The target is a STAS/SEC14 domain-containing protein from Nostocales.

Target sequence: MYKVEAQVDTKQLLQAVEQMPQPDFETFVIQVLKLRAQRQVQSLSLSESELILKIKQSIPDDIQQQFNELIEKQRSMALTDAEHARLIQLTDQIEDLDAKRIEYLAQLAQLKQKSLVEVMQDLSIHPPACV

Starting nanobody binder: QVQLQESGGGLVQAGGSLRLSCTASGRTLGIRATGWFRQAPGKDREFVAAIFRAGGYTDNAGSVKGRFTISRDNAKNTVYLQMNSLKPEDTAVYYCAAIYSLFSINDDDLVYWGQGTQVTVSS

Backbone model:
């Protein structure tokens, strides 16, 4: 049999993490953040935790960047026909991605007995209230 | 910038109905949701209803569910709030809001507000 058990303390874990190439380190950090989020919602059902992760997925950066550029250009000058057609395509792509996120939001809102907007507020990063 | 013009407010007796309108002009293409919020004297502004551009999904605060219906006329760039079975507790200034980001709804740079319309429900 080829099993080996080893005990690793926190110091040894940090030393291993410090030696990771930067891409592996960034992946590891993302996984640790997911674990922390899971611990913070450990009383939730598995479907709630999965919904939160799906809801927080971002729009691909290239789509968001192209949309923002064309919207800003439209404010200051006329778009060409090709640029206008591209803006419509990007708007449709963003709406399709939003539709999926809103479906997950609706499921989470139903589980938590809250409105969609209340769940959006709960999931938003916002300065502490006196607002 | 987007400009939002609310209309349809006024005085109505309890049990009555009103329909609010919010017409958007200017920068409308990036709006992901349009909604209604209200503020009664001495209270914080609170969510009432919203309609999302994607999928036409609608949302209502629990306190108005079943009484208020939000709808949209894209040809007129107008969102409506049909308010039925009105109660004195519904008395407030109603604000239309254009929401440009689904996860920054409390961010002043990504939510634009109309001037508000008064709704007063007498007993």
């Amino acid at each position: 049999m080829y099993k080996v058990e080893a005990q690793v303390d926190t110091k040894q874990l940090l030393q291993a993490v410090e030696q990771m190439p930067q891409p592996d380190f960034e992946t590891f950090v993302i996984q640790v953040l997911k674990l922390r989020a899971q611990r913070q919602v450990q009383s939730l059902s598995l479907s709630e935790s999965e919904l939160i992760l799906k809801i927080k997925q971002s729009i691909p950066d290239d789509i968001q960047q192209q949309f923002n550029e064309l919207i800003e250009k439209q404010r200051s000058m006329a778009l060409t026909d090709a640029e206008h057609a591209r803006l419509i395509q990007l708007t449709d792509q963003i709406e399709d991605l939003d539709a999926k996120r809103i479906e997950y939001l609706a499921q989470l809102a139903q589980l938590k007995q809250k409105s969609l907007v209340e769940v959006m507020q709960d999931l938003s990063i916002h300065p502490p209230a006196c607002v | 910038q987007v400009q939002l013009q609310e209309s349809g407010g006024g005085l109505v007796q309890a049990g009555g109905s009103l329909r609010l309108s919010c017409t958007a002009s200017g920068r409308t293409l990036g709006i992901r949701a349009t909604g209604w919020f209200r503020q009664a004297p001495g209270k914080d502004r609170e969510f009432v209803a919203a309609i999302f551009r994607a999928g036409g999904y609608t949302d209502n605060a629990g306190s108005v569910k079943g009484r208020f219906t939000i709808s949209r006329d894209n040809a007129k760039n107008t969102v409506y709030l049909q308010m039925n079975s009105l109660k004195p507790e519904d008395t407030a200034v109603y604000y239309c809001a254009a929401i440009y980001s689904l996860f920054s709804i409390n961010d002043d740079d990504l939510v634009y507000w109309g001037q508000g319309t008064q709704v007063t429900v007498s007993s």

All structures and binding outcomes here are computed predictions, not measurements.

What do the binder replacements A54N and N106H do? The variant ranks lower than the starting design, which remains the baseline. In CDR2, A54 fits against target E95, D98 and A99; asparagine hydrogen bonds to the E95 backbone but gives up D98. In CDR3, position 106 leaves target H126. The whole binder also shifts, so neither replacement can be singled out.

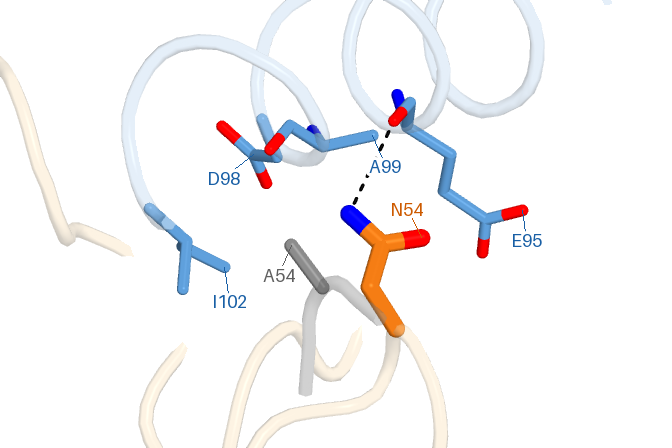
A54N beside target E95, D98 and A99, with the old side chain gray, the new one orange and target residues blue. Dashes in these pictures mark polar contacts in a single prediction; the text counts only contacts that most of the models share.

How does the CDR3 pair I105L and N106S fare? It ranks about the same, and the baseline stays. The binder loses its packing against target Q121 and H126, with leucine only grazing target S124, which suggests those two contacts contribute little.

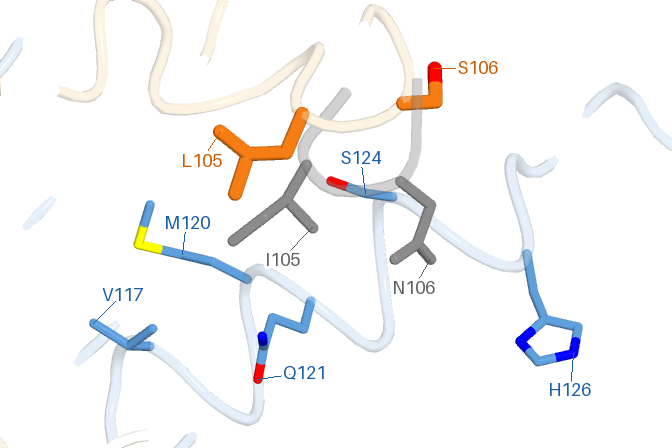
I105L and N106S near target Q121, S124 and H126.

What happens when L29F and F52W enlarge two hydrophobic side chains? This trial ranks far lower. In the baseline, binder L29 rests on target L87, while binder F52 covers a hydrophobic patch of target I102, L116 and M120. Extra bulk may crowd either site, but the variant has no reliable placement in which to check.

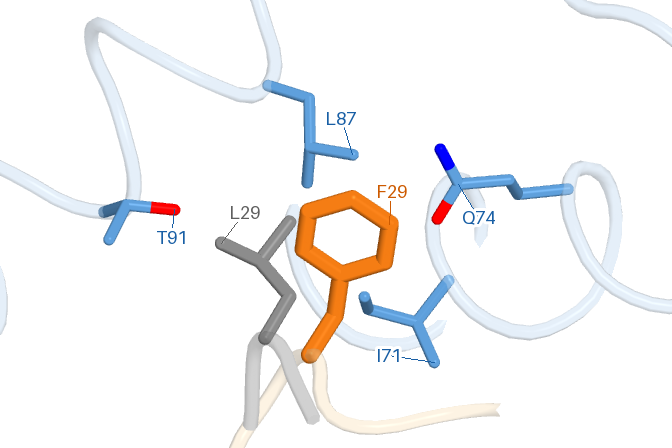
L29F overlaid on the earlier pose, near target I71, L87 and T91.

Where do Y57H, L102K and I105V leave the design? They put it far lower, with its position on the target uncertain. Binder Y57 and L102 both lean on target I102, and binder I105 meets target Q121. Although lysine could in principle pair with nearby target D98, making two hydrophobic contacts more polar is a plausible cost.

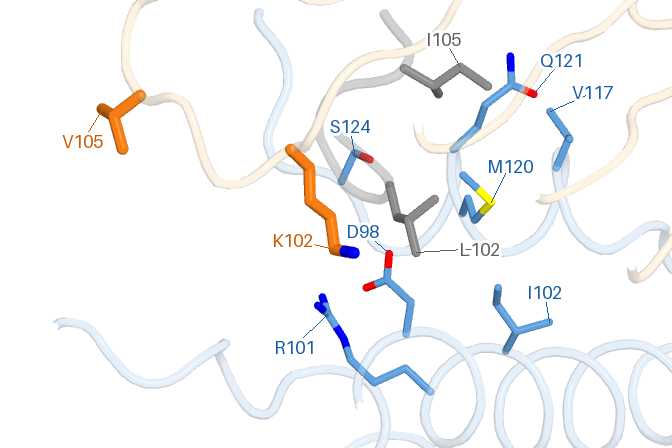
L102K and I105V overlaid on the earlier pose, near target D98, I102, M120 and Q121.

What about two leucines, F52L and N106L? The design ranks far lower and yields no dependable complex. Leucine is hydrophobic but lacks the broad ring that binder F52 lays against target I102, L116 and M120. Since binder N106 has already tolerated serine, the missing ring is the likelier cause.

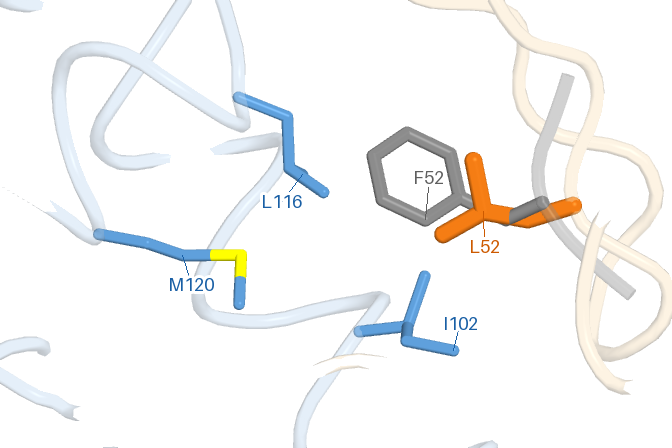
F52L beside target I102, L116 and M120.

How does the binder take A54L with I105T? It ranks far lower. The small binder A54 sits close against the target helix bearing E95, D98 and A99, where leucine may not fit, while threonine makes the side chain facing target Q121 smaller and more polar. Without a trustworthy structure, crowding remains an inference.

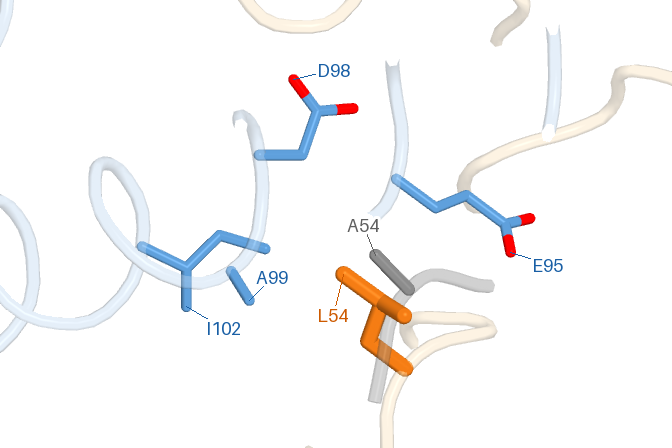
A54L beside target E95, D98 and A99.

What comes of combining L29F, F52I and F103M? The combination ranks lower. Binder F29 spreads across target L87, I88 and T91, but binder I52 keeps only target I102, losing L116 and M120. Binder M103 stays with target R101 while letting go of I55 and S124. Losing two aromatic rings may outweigh the wider contact in CDR1.

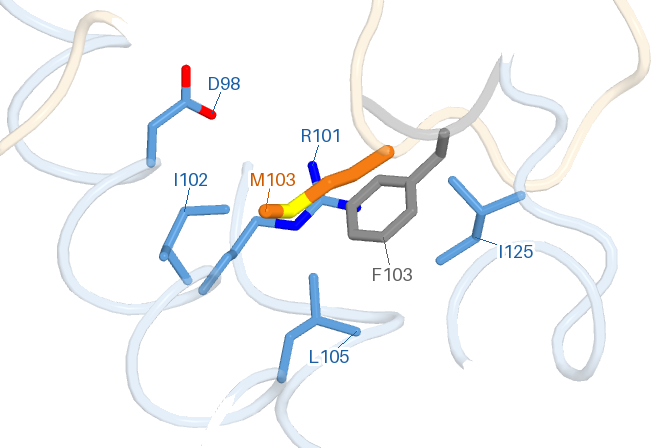
F103M near target D98, R101 and I102, with the old binder overlaid on the new pose.

Do the conservative replacements R53K and I105V matter? They do: the design ranks higher and becomes the baseline. Binder K53 keeps arginine's packing against target E95 and adds a salt bridge to it. Binder V105 leaves target Q121 and only brushes S124 and I125. The new charge pair is an appealing explanation, though the binder also shifts, bringing its Y57 onto target A106 and its F103 onto target I102.

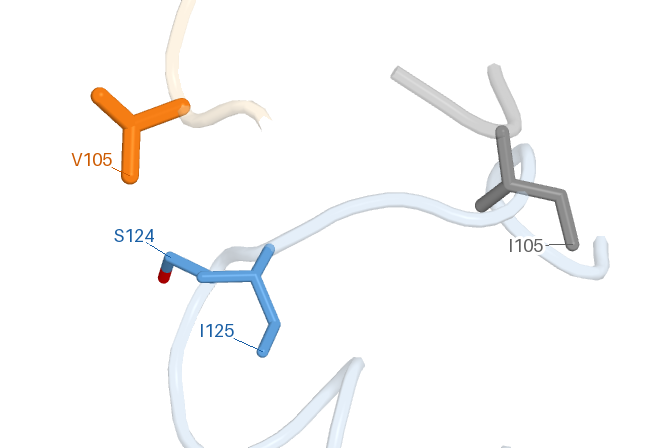
I105V near target S124 and I125, with the old binder overlaid on the new pose.

What is the effect of adding D59W and L102N? The variant ranks lower than the new baseline. Binder D59 hydrogen bonds to the backbone of target L116 and V117, at the start of a helix, a classic site for aspartate. Tryptophan covers more residues, including target M120, Q121 and P127, but forfeits those bonds. Meanwhile, binder N102 exchanges packing on target M120 for a backbone hydrogen bond to R101. In the shifted complex, broader contact apparently fails to repay these losses.

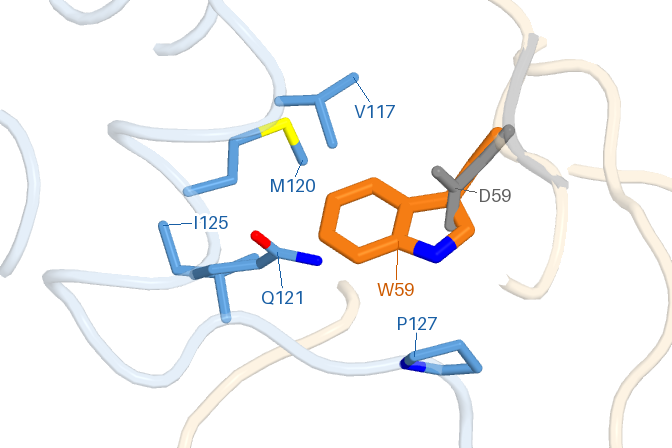
D59W near target V117, M120 and P127, with the old binder overlaid on the new pose.

How do L102W, S104T and L110K work together in CDR3? They rank far lower, leaving no credible binding arrangement. Tryptophan adds bulk where binder L102 meets target M120, threonine adds a branch beside target H126, and lysine puts a charge where binder L110 lies against target N68, I71 and E72. Any of these could unsettle the loop.

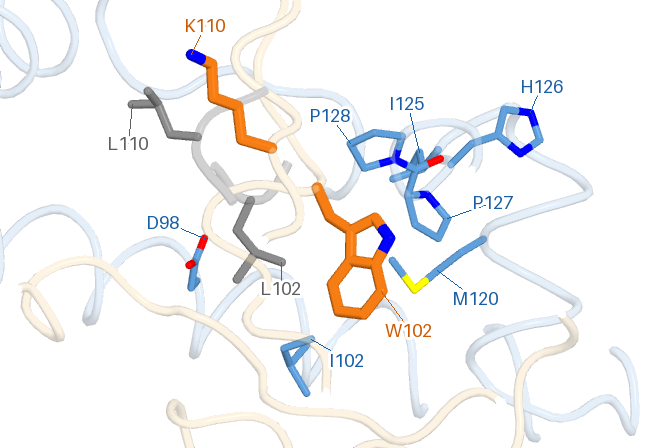
L102W and L110K, shown with target I102, M120 and H126.

What if L29F is paired with V111I? The result ranks far lower, and the binder cannot be placed with confidence. By now binder L29 nestles among target H84, L87, I88 and T91, whereas binder V111 hardly reaches target P128. Every trial containing L29F has ranked lower, suggesting that leucine fits better, although that replacement is never tested alone.

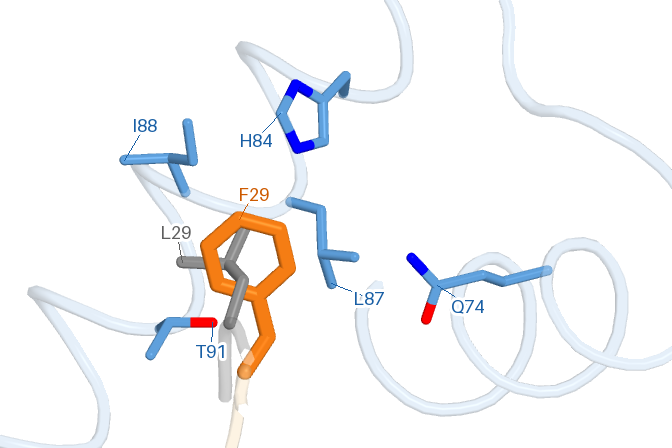
L29F among target H84, L87, I88 and T91.

What do G55L and D109S bring? This trial ranks higher, and both replacements join the baseline. Binder G55 has no lasting contact, but leucine reaches target L33 and A99, and binder Y57 gains target L116. Position 109 goes from skimming target H126 to having no steady partner. Covering more hydrophobic surface is the likely benefit, though removing a charge could also help.

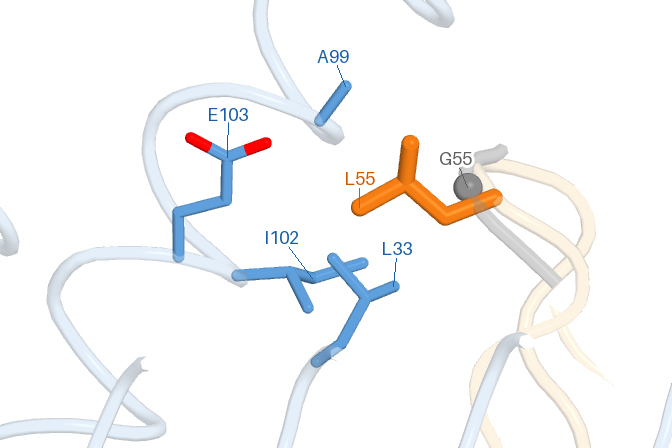
G55L near target L33, A99 and I102, with the old binder overlaid on the new pose.

Does the ranking move with F103Y and S104P? It stays about level, so neither is kept. Binder F103 packs against target D98, R101, I102, L105 and M120, whereas tyrosine makes only glancing contacts. Proline gains packing on target K56 and L123 where serine had little, perhaps offsetting the loss.

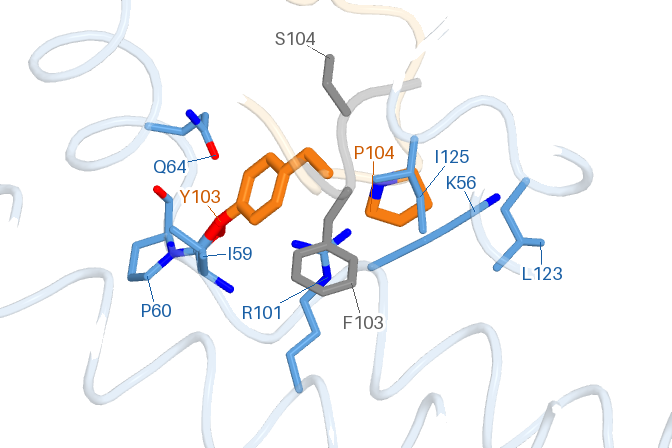
F103Y and S104P near target K56, R101 and L123.

What follows from F52K and L102I? The design ranks far lower, with no well-defined complex. Binder L102 has only faint contact with target D98 and M120 in this baseline, but binder F52 sits on target I102 and L116. A charge on that hydrophobic patch is the more obvious suspect.

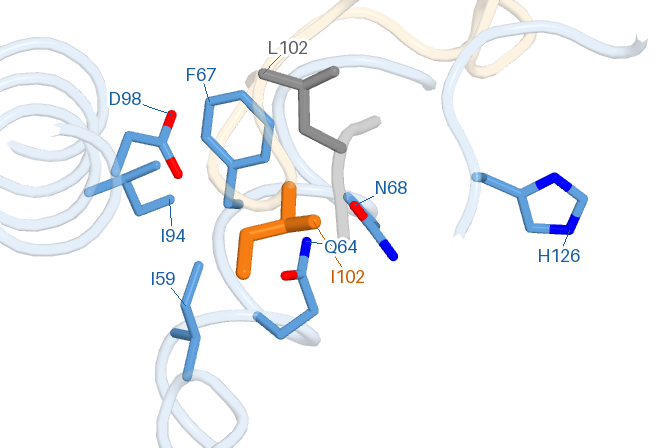
L102I overlaid on the earlier pose, near target Q64, F67 and D98.

How about S101H with Y112T? The ranking is essentially unchanged, and the baseline stands. Histidine gives binder position 101 a new hydrogen bond to target N68. Threonine preserves tyrosine's hydrogen bond to target R75 but loses its packing there. These gains and losses may simply cancel.

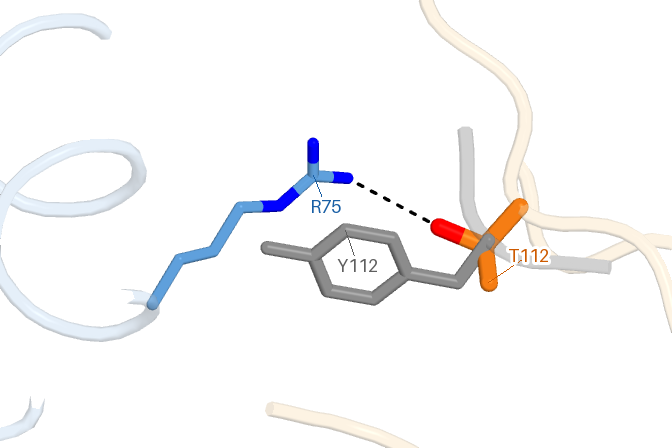
Y112T beside target R75.

What happens when CDR3 takes L102P, S104P and V111D? The variant ranks higher, and all three carry forward. Two marginal positions acquire definite contacts: binder P102 packs against target Q64 and makes a backbone hydrogen bond to R101, while binder P104 rests on target M120. Binder D111 leaves target P128 and just grazes R75. Prolines restrict the backbone and may hold the loop in a suitable shape, with binder Y100 now reaching target F67. S104P brought no net gain alongside F103Y, so the credit belongs to the combination.

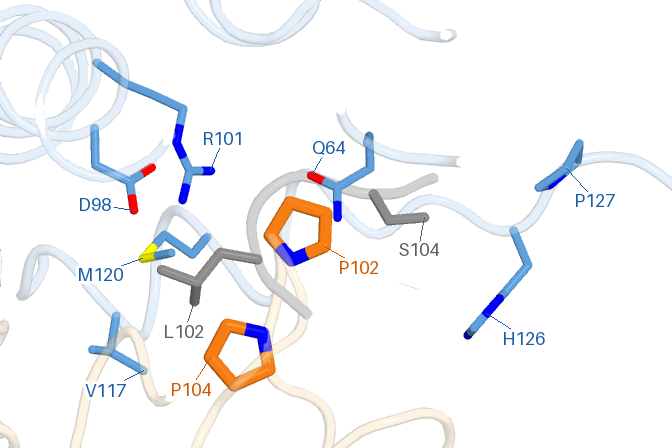
L102P and S104P near target Q64, R101 and M120.

How does this baseline respond to F52T, F103L and Y112R? The variant ranks far lower and has no convincing placement. Binder F52 lies across target I102, L116, V117 and M120, and binder F103 across target M120, L123 and S124. Smaller side chains probably cover these surfaces poorly, and arginine at binder position 112 may repel target R75.

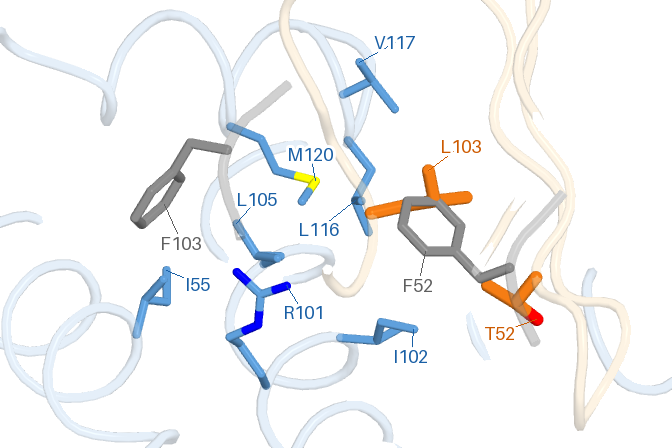
F103L and F52T overlaid on the earlier pose, near target I102, L116 and M120.

What do the charged replacements G30R and Y112E do? They rank lower and are not kept. Binder R30 packs against target F67 and I71, which glycine only skims, but its CDR1 neighbors suffer: R27 and L29 lose contacts with target Q74, and L29 also leaves target H84. Binder E112 finds no steady partner, despite a charge that would complement target R75. Disturbing CDR1 may cost more than the new packing returns.

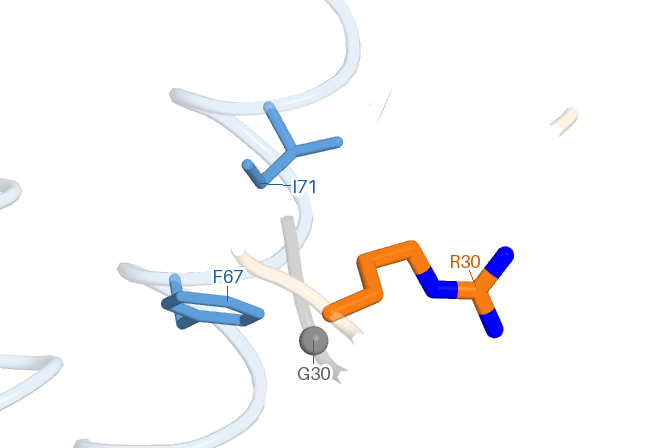
G30R near target F67 and I71, with the old binder overlaid on the new pose.

The best design overall carries R53K, G55L, L102P, S104P, I105V, D109S and V111D. It ranks far higher than the start, and its interface is predicted with confidence.

Its sequence: QVQLQESGGGLVQAGGSLRLSCTASGRTLGIRATGWFRQAPGKDREFVAAIFKALGYTDNAGSVKGRFTISRDNAKNTVYLQMNSLKPEDTAVYYCAAIYSPFPVNDDSLDYWGQGTQVTVSS

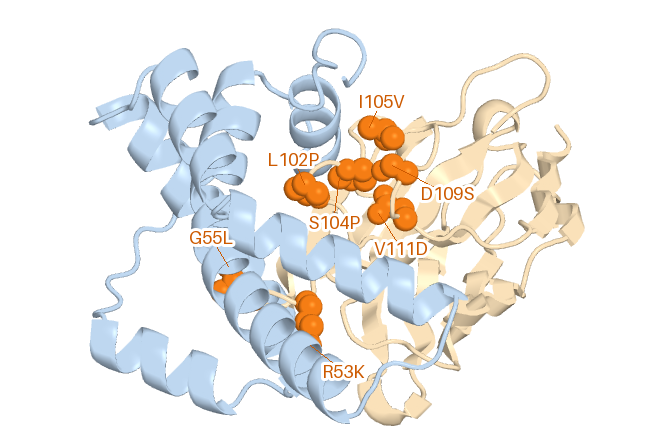
The final complex, with the target pale blue, the binder pale orange and side chains that differ from the start as orange spheres.

Against this target, the predictions favor a CDR2 that covers the hydrophobic surface around target I102, L116, V117 and M120. Binder F52 sits at its center, with aromatic Y57 and hydrophobic L55 extending the coverage. Around them, the favored binder keeps a small A54 against the helix, K53 paired with target E95, and D59 bonded to the target backbone at L116 and V117.

In CDR1, the modelled interface uses a medium-sized L29 against target H84, L87, I88 and T91, and a positive R32 against target D98. In CDR3, the predictions favor prolines at 102 and 104 flanking an aromatic F103, with binder Y100 and L110 covering the target helix around F67 and I71.

The predictions disfavor designs that replace binder F52 or D59, enlarge L29 or A54, or put lysine at hydrophobic contacts, although each of these lessons comes from replacements made in groups. New contacts appear most useful when they leave these anchors in place.